The target is the SRCR domain of mouse SSC5D, a soluble scavenger receptor cysteine-rich domain-containing protein.

Target sequence: LRLVSGPHGCAGRLEVWHGGRWGTVCDDGWDLRDAAVACRELGCGGALAAPGGARFGPGEGPVWMDDVGCGGGEEALRDCPRSPWGRSNCDHTEDAGLVCT

Starting nanobody (VHH), numbered sequentially along the chain: QVQLVESGGGLVQPGGSLRLSCVASGFTSEYDLYYVMGWFRQAPGKEREGLSRISGYDGTYTSYSDSVKGRFTISRDNAKNTVYLQMNSLKPEDTAVYYCARLEGSKIRTRNADYWGQGTQVTVSS

Modelled complex:
Amino acid sequence: LRLVSGPHGCAGRLEVWHGGRWGTVCDDGWDLRDAAVACRELGCGGALAAPGGARFGPGEGPVWMDDVGCGGGEEALRDCPRSPWGRSNCDHTEDAGLVCT
Amino acid sequence: QVQLVESGGGLVQPGGSLRLSCVASGFTSEYDLYYVMGWFRQAPGKEREGLSRISGYDGTYTSYSDSVKGRFTISRDNAKNTVYLQMNSLKPEDTAVYYCARLEGSKIRTRNADYWGQGTQVTVSS
Repeated sequence: LRLVSGPHGCAGRLEVWHGGRWGTVCDDGWDLRDAAVACRELGCGGALAAPGGARFGPGEGPVWMDDVGCGGGEEALRDCPRSPWGRSNCDHTEDAGLVCT
Repeated sequence: QVQLVESGGGLVQPGGSLRLSCVASGFTSEYDLYYVMGWFRQAPGKEREGLSRISGYDGTYTSYSDSVKGRFTISRDNAKNTVYLQMNSLKPEDTAVYYCARLEGSKIRTRNADYWGQGTQVTVSS
């Protein structure tokens, strides 16, 4: 995981490394439980917000994850329920963001 | 807690224009301003339908339903915590209660809204 185009290293657009490429996460189904898992995986503590709508600008490349349904206790975002990798009806104006503590 | 208050509704003739406002208050953090905002409407006897959303830092990203595209424009003024819906070329079928909402995602769906305003009535009649 990485955070891009944010005000600091623990806030920004969420990007995922999959299949040898960086891609984005769609904001459909993106909530604080999902954000908490991602923040913890990044070493950024807890989640303060899970903004969507390309709050931190649109990304490029594939939309790797959609309909992410974390319970909140997972150790990594890839362990959460989701649509198949790369299967999404979203564009980059719908990219998910993350704000950690 | 966040409160959303719509205003600007009223009676207008077909072909006329109205501008709706949605003032947000009760923010507990700056991150409450990071979420997507949208407009919906509900005509008598119909389900609430999504019309438009606005997102991005400066309100750069907008989307519209086909029924209002080209006639309605969503905008916002972050300094006033206000979202607007400019409605032009109004038709009798635009008669409805109009609601603003804060959305957890960008899709304009009622299930994505976590806060709703009280609604403002718009009536288009000759």

All structures and binding outcomes here are computed predictions, with no experimental measurement behind them.

The first candidate carries Y34D in CDR1 of the binder, where the tyrosine rests against target residues P51, R55, F56 and V99. In the Y34D variant, predicted recognition of the target is poorer than in the starting sequence, which remains the working design. No reliable bound arrangement emerges. A short, charged aspartate is probably a poor substitute for an aromatic ring on this largely nonpolar patch, even with a target arginine nearby.

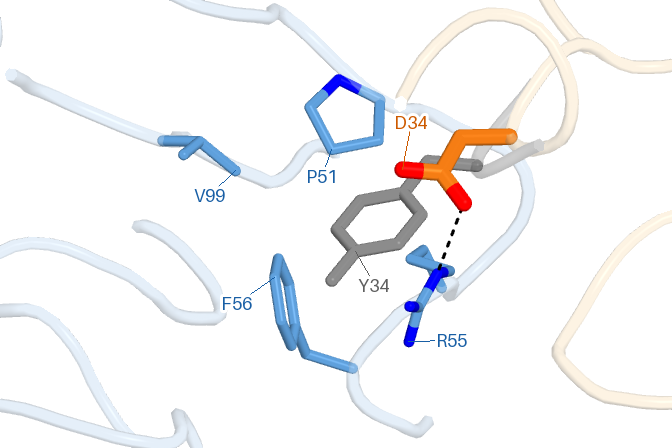
Y34D is shown with the old side chain in gray, the new one in orange, and target residues P51, R55, F56 and V99 in blue. Dashes in these pictures mark polar contacts in a single prediction; the discussion ignores those that don't recur across predictions.

R109Q changes a CDR3 arginine that forms a salt bridge with target D28. With this edit, the modelled hold of the binder on the target loosens sharply, and the complex cannot be placed with confidence. Glutamine can donate hydrogen bonds but has no charge, so the loss of the ion pair is the likely cause.

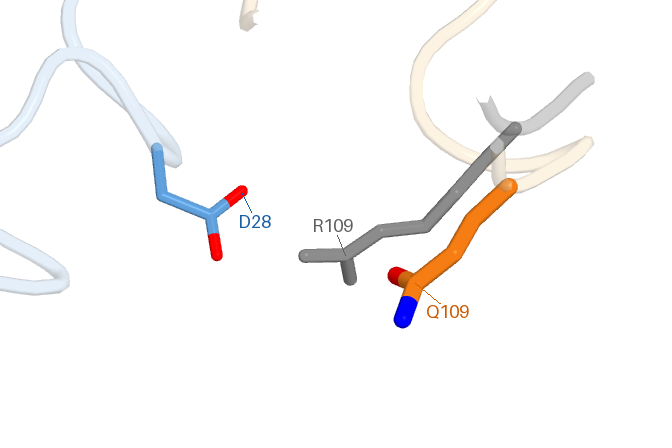
The binder edit R109Q is shown with target D28.

R109I replaces the same partner of target D28 with a branched hydrocarbon side chain. The R109I variant is predicted to bind the target far worse, again without a dependable structure. Since neither a polar nor a nonpolar neutral residue can stand in, the charge and reach of arginine appear to matter, and the binder keeps R109.

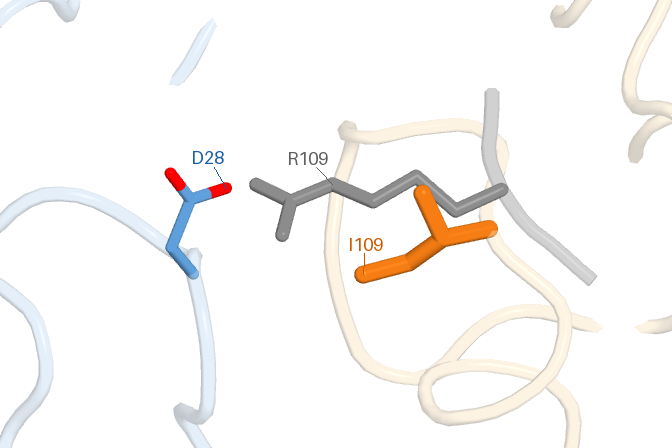
The binder edit R109I is shown with target D28.

G105R adds a long, positive side chain at a CDR3 glycine that only grazes target D27. Against the target, the G105R variant is expected to perform worse than the working design. Its geometry is too uncertain to assign contacts. Although the nearby aspartate offers an opposite charge, there may be too little room for arginine, or the loop may need the backbone freedom of glycine.

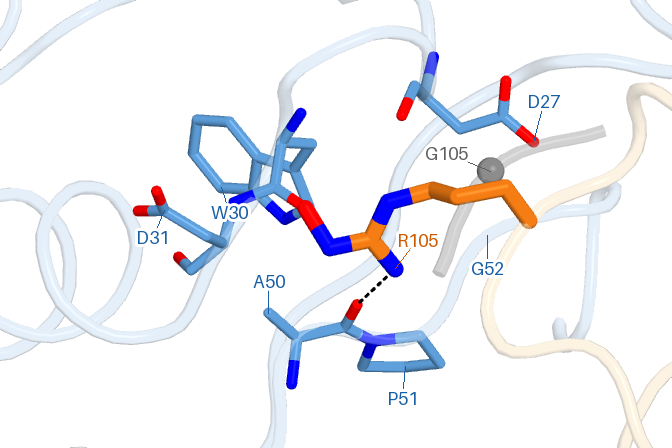
G105R is shown with target residues D27, W30, D31, A50, P51 and G52.

K107Q alters a CDR3 lysine that lies against target D28 and forms a salt bridge with target E94. Should K107Q be adopted, the target is predicted to be held much more weakly, so the lysine stays. No trustworthy complex is obtained. As at binder position 109, a neutral amide seems unable to replace a positive charge facing the acidic loops of the target.

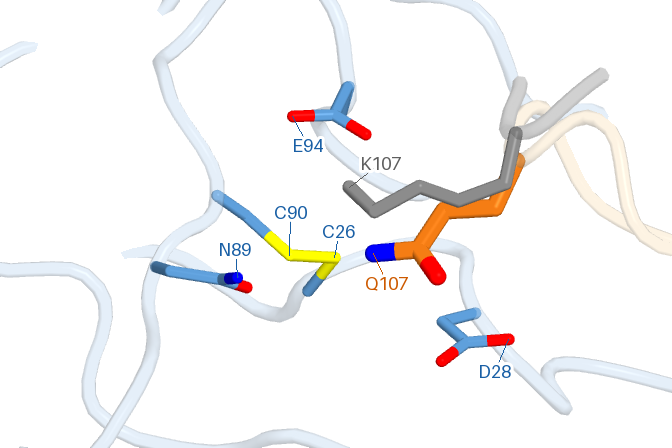
K107Q is shown with target residues C26, D28, N89, C90 and E94.

Y31R changes a CDR1 tyrosine whose side chain sits on target L48 and V99. In the Y31R variant, computed recognition of the target is far poorer than in the working design, and the binder finds no well-defined position. Leucine and valine offer a hydrophobic surface with no compensating charge, which probably suits a ring much better than a guanidinium group.

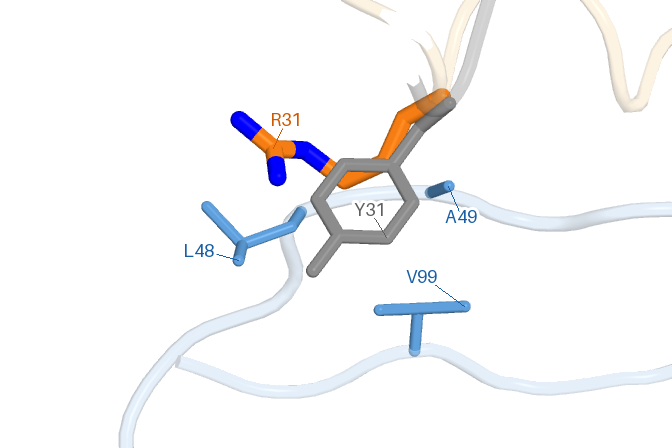
Y31R is shown with target residues L48, A49 and V99.

Y31V puts a small hydrophobic residue in place of the same ring over target L48 and V99. With Y31V, the predicted hold on the target loosens greatly, and no contacts can be assigned with confidence. Nonpolar character alone appears insufficient, perhaps because valine is too short to span the surface that tyrosine covers.

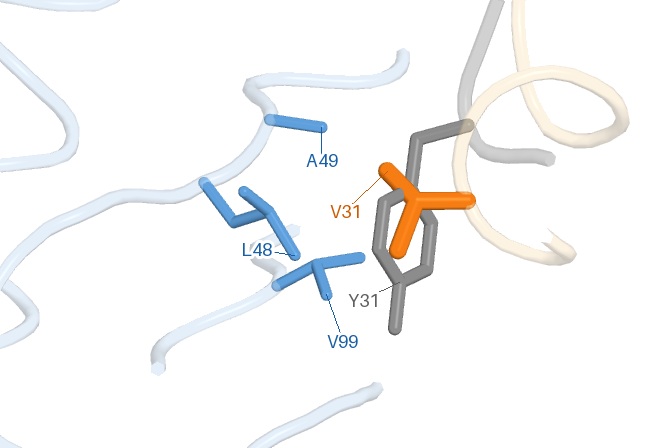
Y31V is shown with target residues L48, A49 and V99.

Y34F removes only the hydroxyl from the CDR1 tyrosine that contacts target P51, R55, F56 and V99. The Y34F variant is predicted to bind the target worse and is set aside. The phenylalanine makes no persistent contact, and neighboring binder Y35 loses both its packing against target A50 and its hydrogen bond to that residue's backbone. Binder K107 gains a hydrogen bond to the backbone of target N89. The losses suggest that CDR1 sits differently in this candidate, although they do not establish a direct role for the hydroxyl.

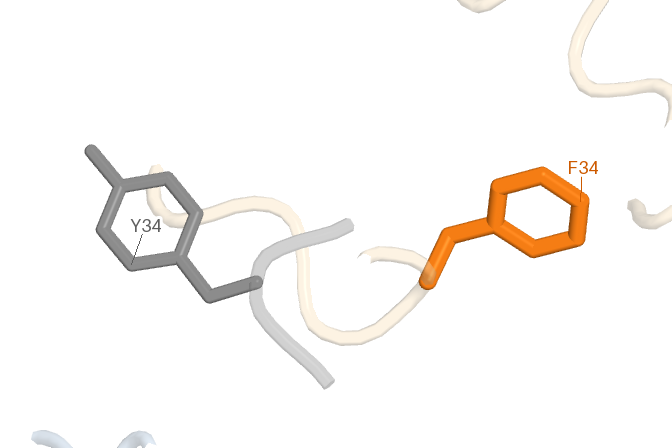
Y34F is shown with the old binder laid onto the new pose and no target residue close enough to draw.

Y35R replaces the CDR1 tyrosine that leans on target A50 and hydrogen bonds to its backbone. Against the target, the Y35R variant is computed to perform far worse than the working design, and it yields no credible bound structure. Arginine can also donate hydrogen bonds, but it probably cannot reproduce the combination of a flat packing surface and a rigidly placed polar group.

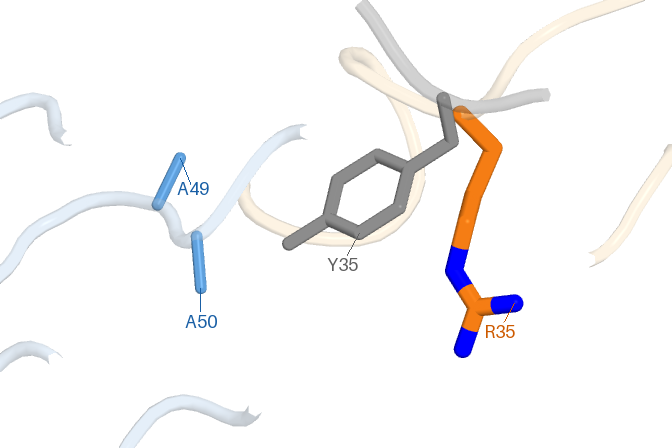
Y35R is shown with target residues A49 and A50.

E104K reverses the charge of a CDR3 glutamate in marginal contact with target D27, W30 and A50. With E104K adopted, the target is expected to be held more tightly, and this candidate becomes the working design. The lysine only brushes target D27 and W30, while binder K107 gains a hydrogen bond to the backbone of target N89. The lysine at 104 forms no salt bridge, so the likely benefit is broader electrostatic complementarity: a negative charge near an acidic part of the target becomes a positive one.

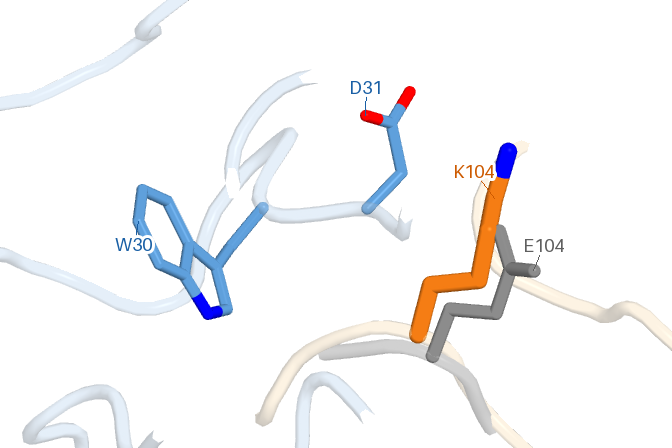
E104K is shown with target residues W30 and D31.

S55V changes a CDR2 serine that fits against target G53 and hydrogen bonds to its backbone. In the S55V variant, modelled recognition of the target is much poorer than in the working design, with no reliable placement of the binder. Valine lacks the hydroxyl, and its branched side chain may also obstruct the close approach that a target glycine allows.

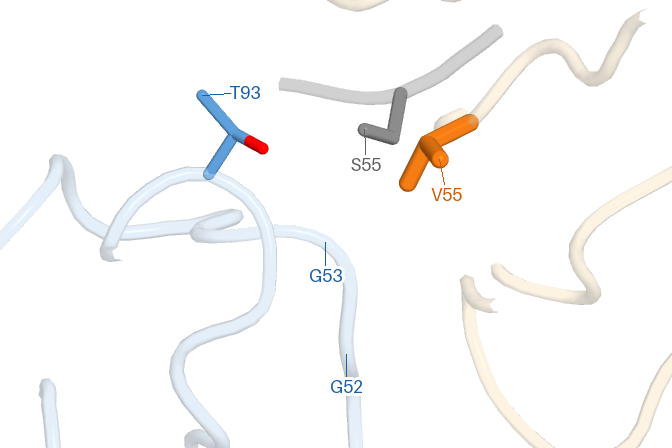
S55V is shown with target residues G52, G53 and T93.

L33R alters a CDR1 leucine that has no lasting contact with the target. With L33R, the predicted hold on the target tightens, and the edit joins E104K in the working design. The arginine makes no lasting contact either. Binder Y35 now also reaches target P51, while the bond from binder K107 to target N89 disappears. The benefit is presumably indirect, through the seating of CDR1 or a more positive overall charge, and the contacts do not settle which.

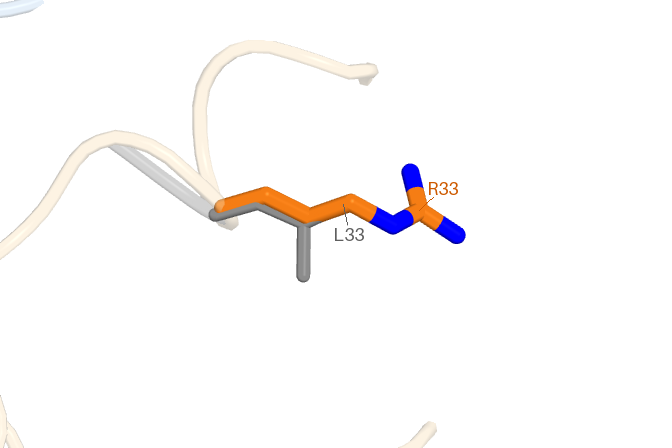
L33R is shown with no target residue close enough to draw.

Y31N substitutes a small amide for the CDR1 tyrosine, which in the working design covers target L48, A49 and V99. The Y31N variant is predicted to bind the target far worse. Asparagine retains only the contact with V99, and the loss spreads along the loop: binder Y34 no longer packs against target F56, nor binder Y35 against target A50. Together with the arginine and valine results, this suggests that a large ring at position 31 both covers the hydrophobic patch and helps seat its neighbors.

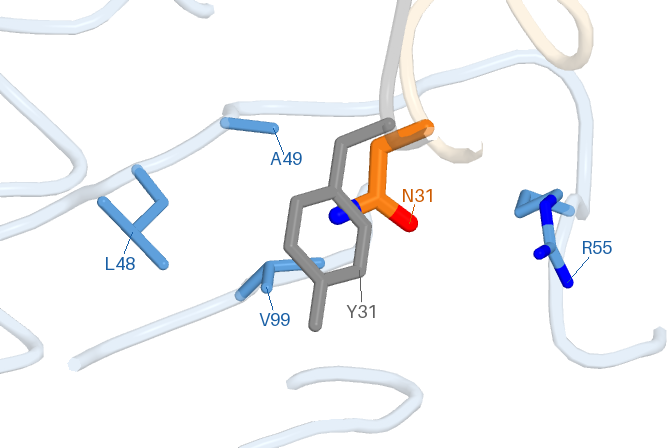
Y31N is shown with target residues L48, A49, R55 and V99.

S55Y exchanges the CDR2 serine bonded to the backbone of target G53 for a residue that carries its hydroxyl on a ring. Against the target, the S55Y variant is expected to perform far worse than the working design, and its binding geometry is unresolved. The tyrosine hydroxyl probably lies too far out to make the same bond. Both valine and tyrosine are bulkier than serine, which points to a tight space at this position.

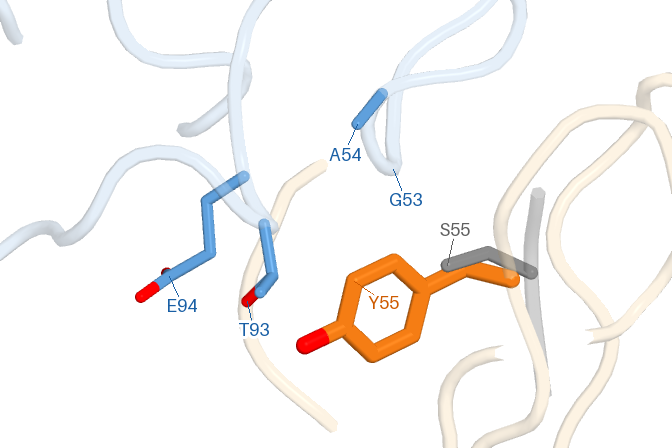
The S55Y variant is laid onto the earlier design's pose, with target residues G53, A54, T93 and E94.

T110P places a proline in CDR3 next to binder R109, replacing a threonine with no stable target contact. Should T110P be adopted, the target is predicted to be held about equally tightly, and the working design keeps threonine. Proline likewise stays out of steady contact. The loop apparently accommodates the added backbone restraint without gaining from it.

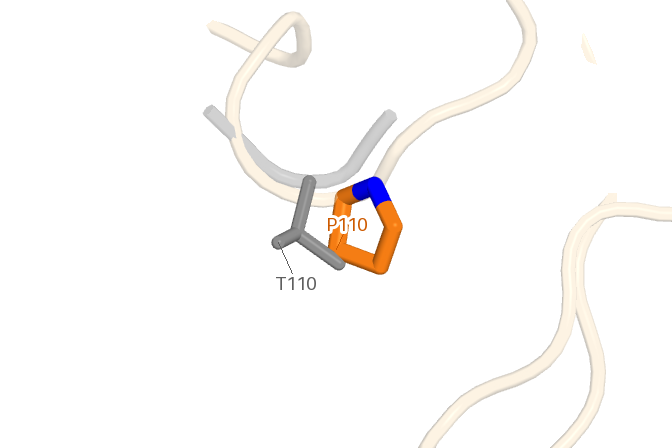
T110P is shown with no target residue near enough to include.

Y34F is now applied to the working design containing L33R + E104K, in which the tyrosine still meets target P51, R55, F56 and V99. In this variant, predicted recognition of the target is about equal to that of the working design, and the edit is not carried forward. Phenylalanine keeps the same packing partners, and binder K107 regains its hydrogen bond to the backbone of target N89. The ring thus seems sufficient here. The same edit was unfavorable in the starting sequence, so tolerance appears to depend on the rest of the binder, though neither intervening edit can be credited alone.

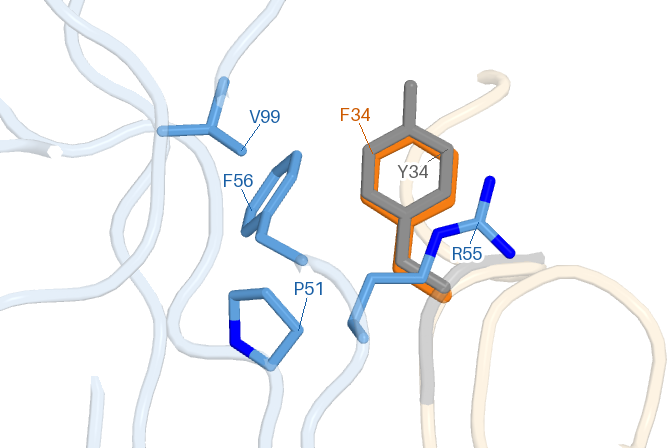
Y34F is shown with target residues P51, R55, F56 and V99.

T60E introduces a negative charge at a CDR2 threonine that does not consistently touch the target. With T60E, the computed hold on the target tightens, and the edit enters the working design. The glutamate has no consistent target contact of its own. Binder K107 hydrogen bonds to the backbone of target N89, and binder framework residue R76 comes close to target R55, a potentially repulsive pairing. These contacts do not explain the gain, since the N89 bond also appears in candidates with unchanged or poorer predicted binding.

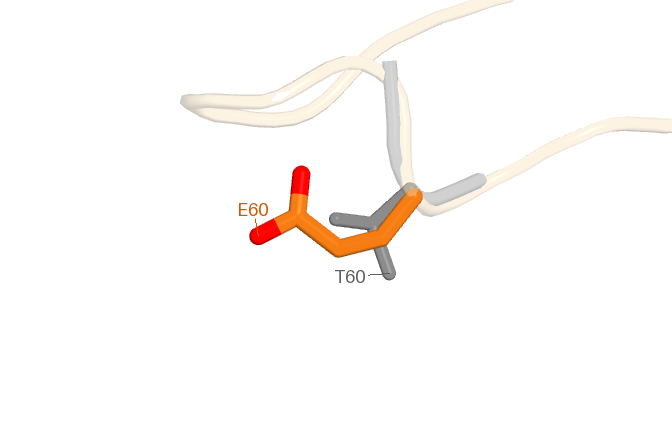
T60E is shown with no target residue close enough to draw.

The best design overall carries L33R + T60E + E104K and is predicted to bind far better than the starting nanobody, with a confidently modelled interface.

Final sequence: QVQLVESGGGLVQPGGSLRLSCVASGFTSEYDRYYVMGWFRQAPGKEREGLSRISGYDGEYTSYSDSVKGRFTISRDNAKNTVYLQMNSLKPEDTAVYYCARLKGSKIRTRNADYWGQGTQVTVSS

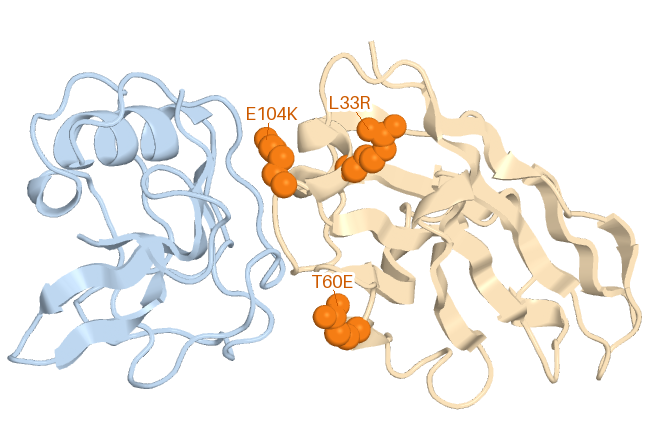
The whole final complex is shown with the target in pale blue, the binder in pale orange, and the side chains that differ from the start as orange spheres.

The predictions favor a binder that meets each part of this loop-rich site with matching chemistry. In CDR1, they favor aromatic rings: Y31 on target L48, A49 and V99, Y34 on target P51, R55, F56 and V99, and Y35 along target A49 to P51, with a hydrogen bond to the A50 backbone. In CDR2, they favor a small hydrogen-bonding serine at position 55 against target G53. Binder R53, G56, Y57 and Y61 add modelled contacts around it, but their requirements are untested. In CDR3, they favor long, positive side chains, with K107 paired to target E94 and R109 to target D28, along with glycine at 105 and lysine over glutamate at 104.

The changes to avoid, according to the predictions, are small or charged replacements for the CDR1 rings that contact the target, added bulk at binder positions 55 and 105, and neutral residues at 107 and 109. Phenylalanine at 34 is tolerated in only one of the two backgrounds examined. The predicted gains come from R33, E60 and K104, binder residues with little or no direct target contact, so the favored approach is to preserve the aromatic packing, backbone hydrogen bonds and salt bridges while varying the positions around them.